Nanobody designs against a RelE/StbE family toxin

The target was an addiction module RelE/StbE family toxin from Nevskiaceae, or possibly one domain of it.

Target sequence: MKLRFTNRATRDLQRLRAFIADDNPLAARRKIDVLRRSIRTLLDQPQIGREIDQASGMRQWIAGDYVVRYFIDDQILTVNRIWHGKEERPALG

Starting nanobody, numbered sequentially along the chain: EVQLVESGGGLVQAGGSLRLSCVASGITLGYNITAWYRQPPGNERDWVATIGRIRRRYADSVKGRFTVSRDNAKNTLYLQMNSLEPEDTATYYCWDFHDEIWGQGTLVTVSS

Predicted starting complex, target first:
């Protein structure tokens, strides 16, 4: 199974890293590295996230302090949104 | 600039057919999960159909009557609507789940 990130998910990662880096740049790199590793482990159990949208089959999964929204279509797991649990939840489309 | 532009709407009698188009610019649809939604007058936007790489999904109200398809060479999503009913009257929108972009909509009116 292949891992992809949408443009929005890539921007979400950049935002998250920048937010943490204001307080502690070393912590930002470490936390984002941990998050990326957690997302890669999702490829071993792609069905673990709760399905939240019938139209797209979008799933939502909690990775530590972060929420990850993703799709599975064929052999591709696509991360669509990532946010911190204290942030405002993105609207569904 | 990224845009989705729907076309092909119009007035049609019940039992008729229409084909809607959604042309993307500024992005490549590729095999993104994309969908058609519709908003009946005075109501909320309802899901109609979704196409991914392999899967096509349909709302129960349109199964057997509507077909979603994609032409990647033209970067275009289609909705073939057959056996139209007055209840299909709505503004139809295309949506890209990966880039989270709506089109402007195209109006379909089905008369009895």
């Amino acid at each position: 199974m292949k891992l992809r990130f949408t443009n929005r998910a890539t921007r979400d990662l950049q935002r998250l890293r920048a937010f943490i880096a204001d307080d502690n740049p070393l912590a930002a790199r470490r936390k984002i590295d941990v998050l990326r590793r957690s997302i890669r482990t999702l490829l071993d159990q792609p069905q673990i996230g709760r399905e939240i949208d019938q139209a797209s089959g979008m799933r939502q999964w909690i990775a530590g302090d972060y929420v990850v929204r993703y799709f599975i279509d064929d052999q591709i797991l696509t991360v669509n949104r990532i946010w911190h649990g204290k942030e405002e939840r993105p609207a569904l489309g | 600039e990224v845009q989705l532009v729907e076309s092909g709407g119009g007035l049609v009698q019940a039992g008729g057919s229409l084909r809607l188009s959604c042309v993307a610019s500024g992005i490549t649809l590729g095999y993104n999960i994309t969908a058609w939604y519709r908003q009946p007058p005075g109501n909320e936007r309802d899901w109609v159909a979704t196409i991914g790489r392999i899967r096509r999904r349909y709302a129960d109200s349109v199964k057997g009557r509507f077909t979603v398809s994609r032409d990647n060479a033209k970067n275009t999503l289609y909705l073939q609507m057959n056996s139209l009913e007055p209840e299909d009257t709505a503004t139809y929108y295309c949506w890209d789940f990966h880039d989270e972009i709506w089109g402007q909509g195209t109006l379909v009116t089905v008369s009895s």

All structures and all gains or losses in binding were computed, and none was checked by experiment.

Design 1. Changing asparagine 32 to tyrosine in CDR1 was predicted to diminish binding greatly. Asn32 had no stable contact with the target, yet with tyrosine the complex could not be modelled confidently. The contacts did not explain this.

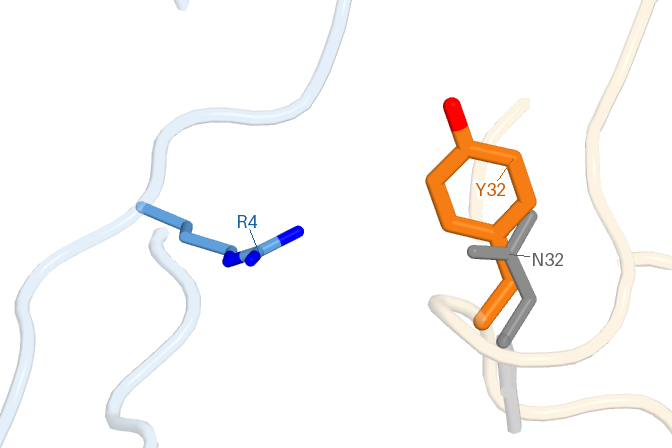
Asparagine 32 to tyrosine and target Arg4, with the old side chain gray, the new one orange and target residues blue. In every panel, a dashed line is a polar contact in that particular model; only those that persist from model to model count as bonds in the text.

Design 2. Replacing isoleucine 54 with threonine in CDR2 was predicted to boost binding. Isoleucine had only rested against target Asp74. Threonine kept that contact and hydrogen-bonded to target Asp73 through both backbone and side chain, suggesting that a polar residue suited this acidic pair. This became the best design so far.

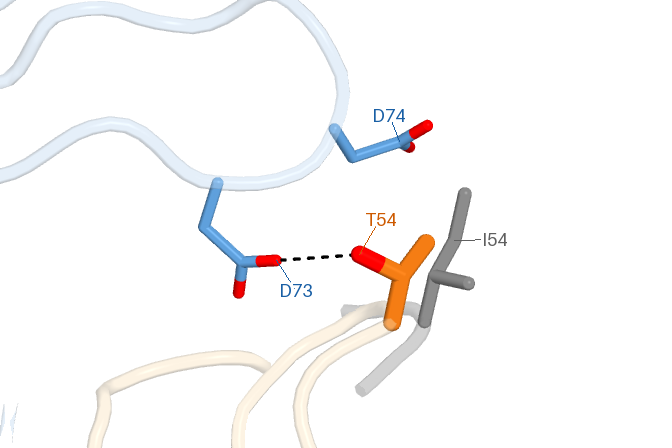
Isoleucine 54 to threonine, with target Asp73 and Asp74.

Design 3. Isoleucine 33 to leucine in CDR1 and histidine 98 to asparagine in CDR3 together boosted predicted binding. Leucine preserved the packing against target Ser56 and Phe71, while asparagine still touched target Thr6 but no longer Phe71. Elsewhere, binder Trp47 gained contact with target Gln54, and binder Glu100 lost its hydrogen bond to target Asn80. Neither replacement could be credited alone, and both were carried forward.

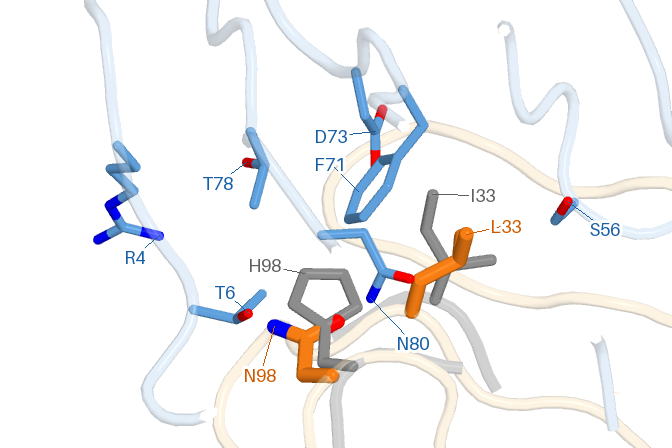
Histidine 98 to asparagine and isoleucine 33 to leucine, with target residues including Thr6, Ser56 and Phe71.

Design 4. Arginine 57 to lysine in CDR2 left predicted binding about the same. Arginine had grazed target Gln54, and lysine grazed Gln54 and Ala55. A few contacts elsewhere disappeared, but exchanging positive side chains at this fringe seemed to matter little. Design 3 remained the best design so far.

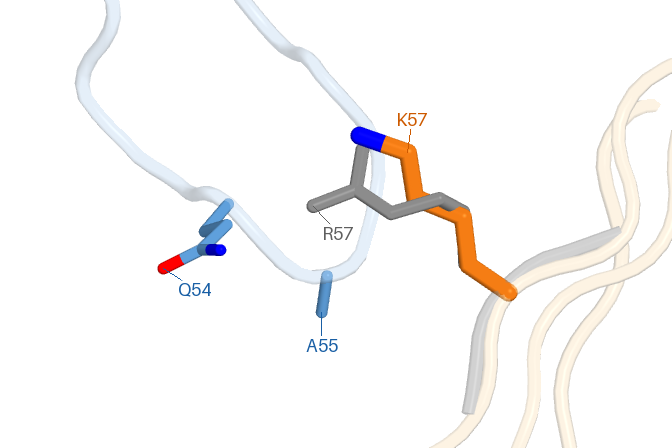
Arginine 57 to lysine, with target Gln54 and Ala55.

Design 5. With asparagine 98 to aspartate and glutamate 100 to serine, both in CDR3, predicted binding was essentially unchanged. Asp98 formed a salt bridge to target Arg4, which also gained contacts with binder Tyr31. Neutral Ser100 lost glutamate's salt bridges to target Arg8 and Arg81. The gains and losses may have cancelled, and neither replacement was kept.

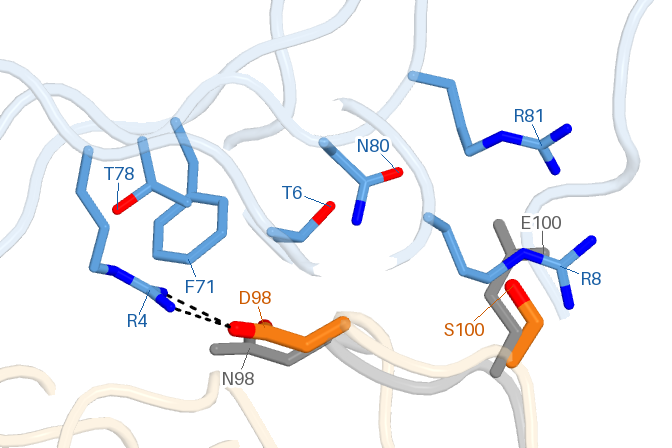
Asparagine 98 to aspartate and glutamate 100 to serine, with target residues including Arg4, Arg8 and Arg81.

Design 6. Threonine 54 to valine and glutamate 100 to asparagine were predicted to diminish binding. Valine, shaped like threonine but lacking its hydroxyl, kept the backbone hydrogen bond to target Asp73 and lost the side-chain one. Asn100 made neither salt bridge and only brushed target Arg8, Leu92 and Gly93. Either polar loss could have been responsible, and the pair was dropped.

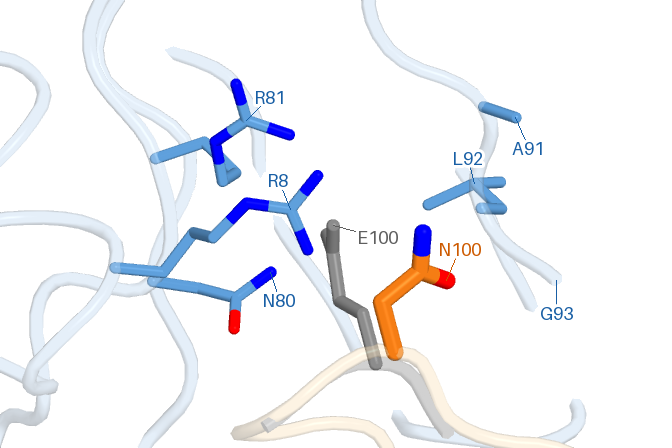
Glutamate 100 to asparagine, with target residues including Arg8, Arg81, Leu92 and Gly93.

Design 7. Leucine 33 to serine, threonine 50 to serine, aspartate 99 to leucine and glutamate 100 to aspartate sharply diminished predicted binding. No reliable binding arrangement emerged. The original residues had spanned all three CDRs, packing against target Ser56 and Phe71, hydrogen-bonding to Ala55 and Arg8, and forming salt bridges to Arg8 and Arg81. The decline could not be assigned to one replacement.

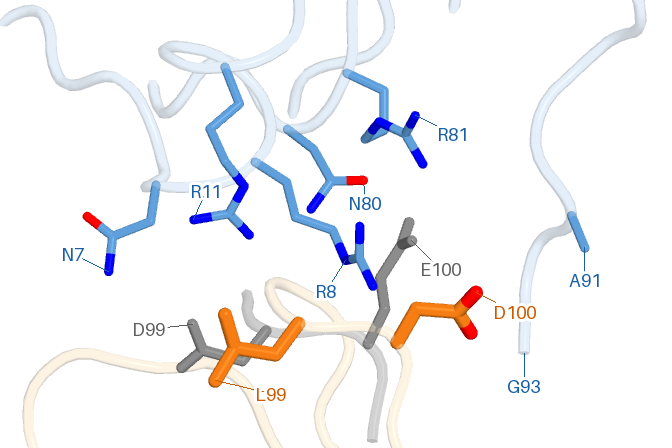
Glutamate 100 to aspartate and aspartate 99 to leucine, laid onto the earlier design's pose, with target residues including Arg8 and Arg81.

Design 8. For tyrosine 31 to aspartate and asparagine 32 to histidine in CDR1, the prediction was a boost in binding. Neither old residue had a lasting target contact, nor did His32, but Asp31 formed a salt bridge with Arg4 on a target strand. Binder Arg55 also gained hydrogen bonds to the backbone of target Gln54 and Ser56. Either gain may have helped, and both replacements entered the best design so far.

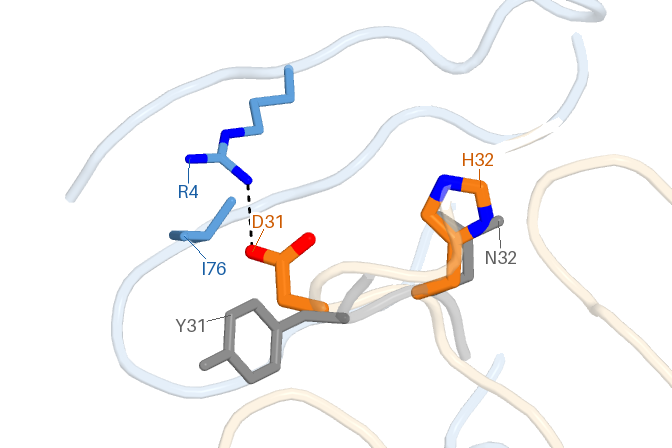
Tyrosine 31 to aspartate and asparagine 32 to histidine, with target Arg4 and Ile76.

Design 9. Glutamate 100 to aspartate, on its own, was predicted to diminish binding. Aspartate retained the packing on target Arg8 and both salt bridges, so no lost contact explained the result. Being one carbon shorter, it may have met the arginines with poorer geometry. Glutamate stayed.

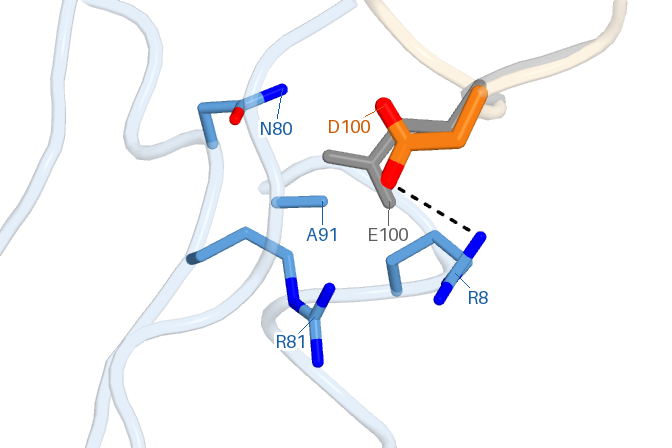
Glutamate 100 to aspartate, with target Arg8, Asn80, Arg81 and Ala91.

Design 10. Predicted binding was greatly diminished by glycine 52 to proline in CDR2. Proline packed against target Asp73, which glycine had scarcely reached, but binder Arg55 lost its hold on target Gln54 and Ser56. The rigid ring probably restricted a backbone shape that the loop needed. Glycine was retained.

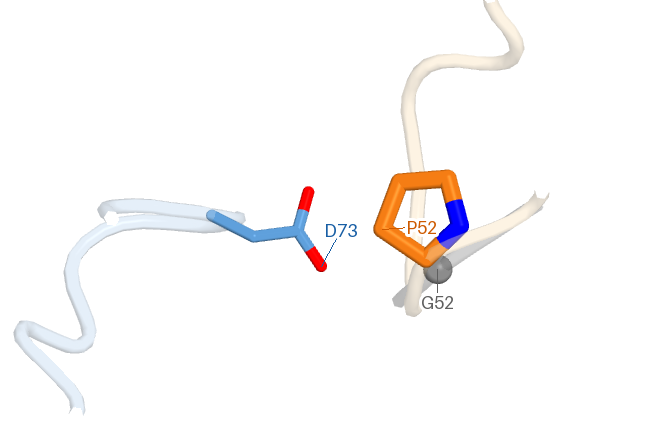
Glycine 52 to proline, with target Asp73.

Design 11. Aspartate 31 to arginine and phenylalanine 97 to tryptophan in CDR3 diminished predicted binding. Reversing the charge removed the salt bridge to target Arg4. Tryptophan kept phenylalanine's contacts with target Ser56 and Met58 and added Asp53, but CDR2 lost polar contacts to target Gln54, Asp73 and Asp74. The larger ring may have shifted the nanobody, although its effect was not isolated. Neither replacement was kept.

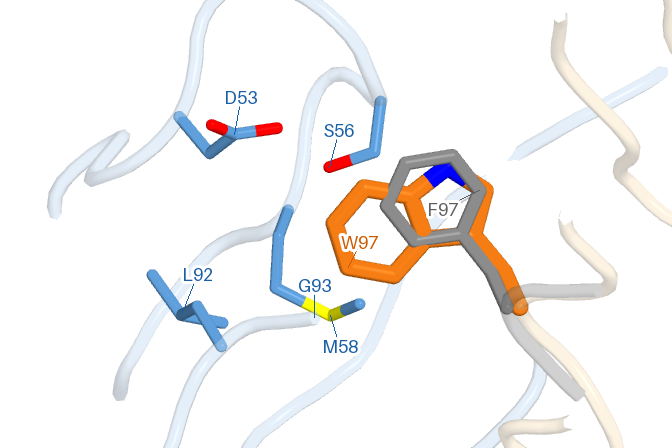
Phenylalanine 97 to tryptophan, with target residues including Asp53, Ser56 and Met58.

Design 12. Phenylalanine 97 to serine was predicted to diminish binding severely. Packing against target Ser56 and Met58 vanished, as did binder Arg55's contacts with target Gln54 and Ser56. New hydrogen bonds from Ser97's backbone to target Asn80 and from binder Asn98 to target Asn7 did not compensate. The phenyl ring appeared to be an important anchor, and it stayed.

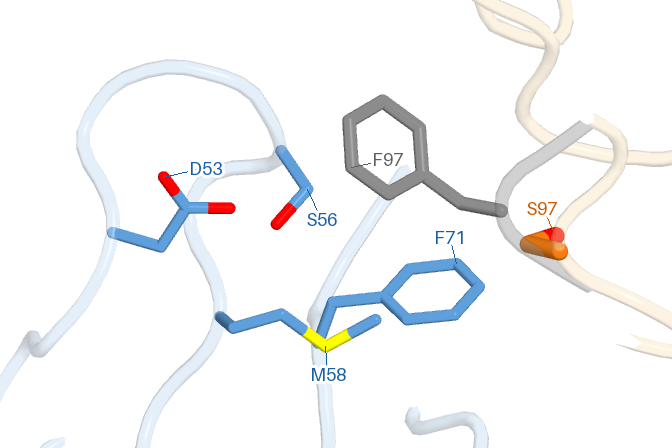
Phenylalanine 97 to serine, with target Asp53, Ser56, Met58 and Phe71.

Design 13. Threonine 28 to isoleucine in CDR1, with threonine 54 to arginine, arginine 56 to leucine and arginine 57 to lysine in CDR2, was predicted to boost binding. Of these positions, only 54 touched the target steadily. Arg54 kept the backbone bond to target Asp73 and packing on Asp74, but lost the side-chain bond. Its positive charge may have suited these aspartates, though it formed no salt bridge. Binder Glu100 regained its bond to target Asn80, while binder Asp31 lost its bridge to target Arg4. The cause remained uncertain, and all four replacements were carried forward.

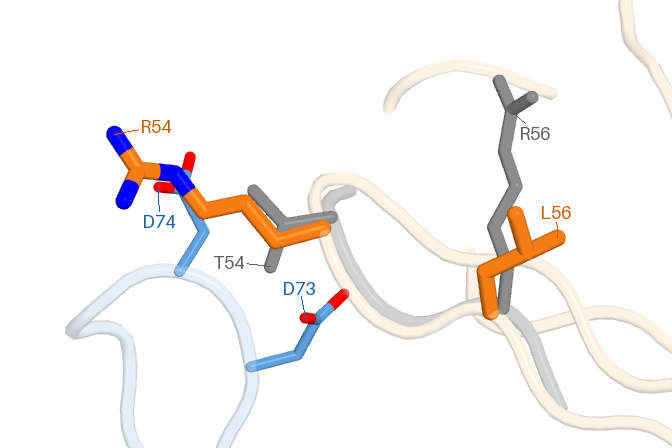
Threonine 54 to arginine and arginine 56 to leucine, with target Asp73 and Asp74.

Design 14. Combining leucine 33 to isoleucine, arginine 54 to leucine, arginine 55 to isoleucine and phenylalanine 97 to isoleucine greatly diminished predicted binding. Ile55 lost arginine's hydrogen bonds to the backbone of target Gln54 and Ala55, and Ile33 shifted from target Ser56 toward Asp73. Leu54 kept its position's contacts, and Ile97 added target Met58 and Phe71. Removing two positive charges near the target's aspartates may have contributed. The set was dropped.

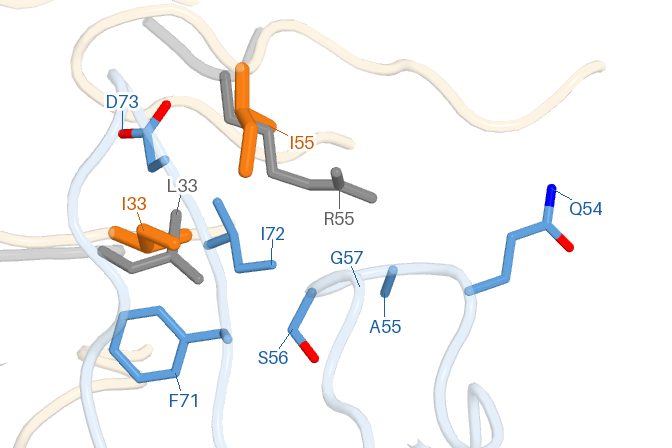
Arginine 55 to isoleucine and leucine 33 to isoleucine, with target residues including Gln54, Ala55, Ser56 and Asp73.

Design 15. A large drop in binding was predicted for leucine 33 to isoleucine, arginine 54 to histidine, phenylalanine 97 to threonine and asparagine 98 to histidine. Ile33 added contact with target Asp73, His54 hydrogen-bonded to target Asp74, and His98 reached target Phe71. Thr97 touched target Phe71 in place of Ser56. Losing the phenyl ring was a plausible cause, given design 12. None of the four was kept.

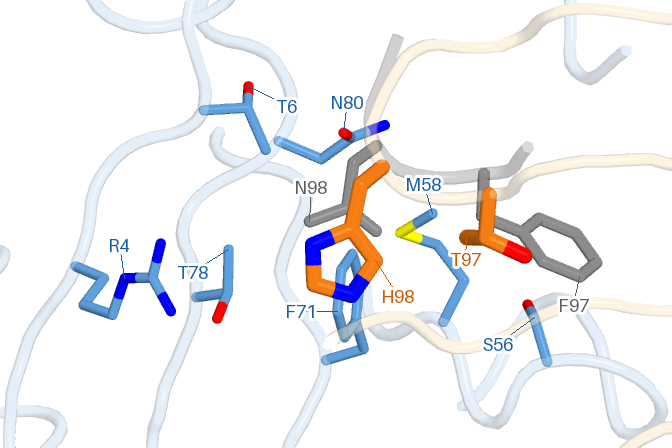
Asparagine 98 to histidine and phenylalanine 97 to threonine, with target residues including Thr6, Ser56 and Phe71.

Design 16. Arginine 54 to asparagine and tryptophan 95 to serine in CDR3 were predicted to diminish binding strongly. Asn54 added a hydrogen bond to target Asp74, but Ser95 lost tryptophan's packing against target Gly93, and binder Asn98 left target Thr6. The missing indole may have supported both the interface and CDR3, though the lost charge at 54 could also have mattered.

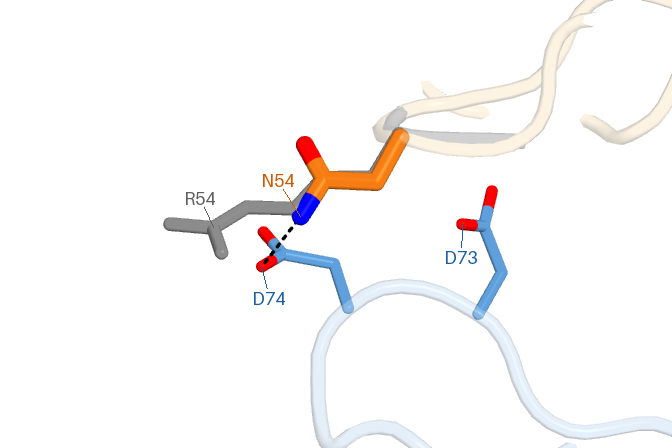
Arginine 54 to asparagine, with target Asp73 and Asp74.

Design 13 was the best overall, with a confidently modelled interface and far better predicted binding than the start. It carried Ile28, Asp31, His32, Leu33, Arg54, Leu56, Lys57 and Asn98.

Final sequence: EVQLVESGGGLVQAGGSLRLSCVASGIILGDHLTAWYRQPPGNERDWVATIGRRRLKYADSVKGRFTVSRDNAKNTLYLQMNSLEPEDTATYYCWDFNDEIWGQGTLVTVSS

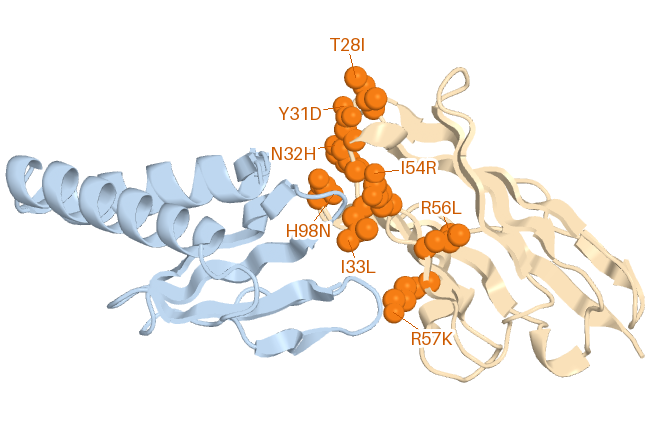
The final complex, with the target pale blue, the binder pale orange and side chains that differ from the start as orange spheres.

Against this target, the predictions favored nonpolar packing flanked by complementary charges. Binder Phe97 and Leu33 covered the area around target Ser56 and Phe71, while binder Trp95 and Trp102 lay against target Gly93. Target Arg8 and Arg81 were best met by glutamate at binder position 100. Along target Asp73 and Asp74, the predictions favored a flexible glycine at binder position 52 and threonine or arginine at 54, with binder Thr50 and Arg55 bonding to the target's Gln54–Ala55 backbone. The clearest replacements to avoid were tyrosine at 32, proline at 52, serine at 97 and aspartate at 100. Serine at 95 and nonpolar residues at both 54 and 55 were also disfavored, though tested only alongside other replacements.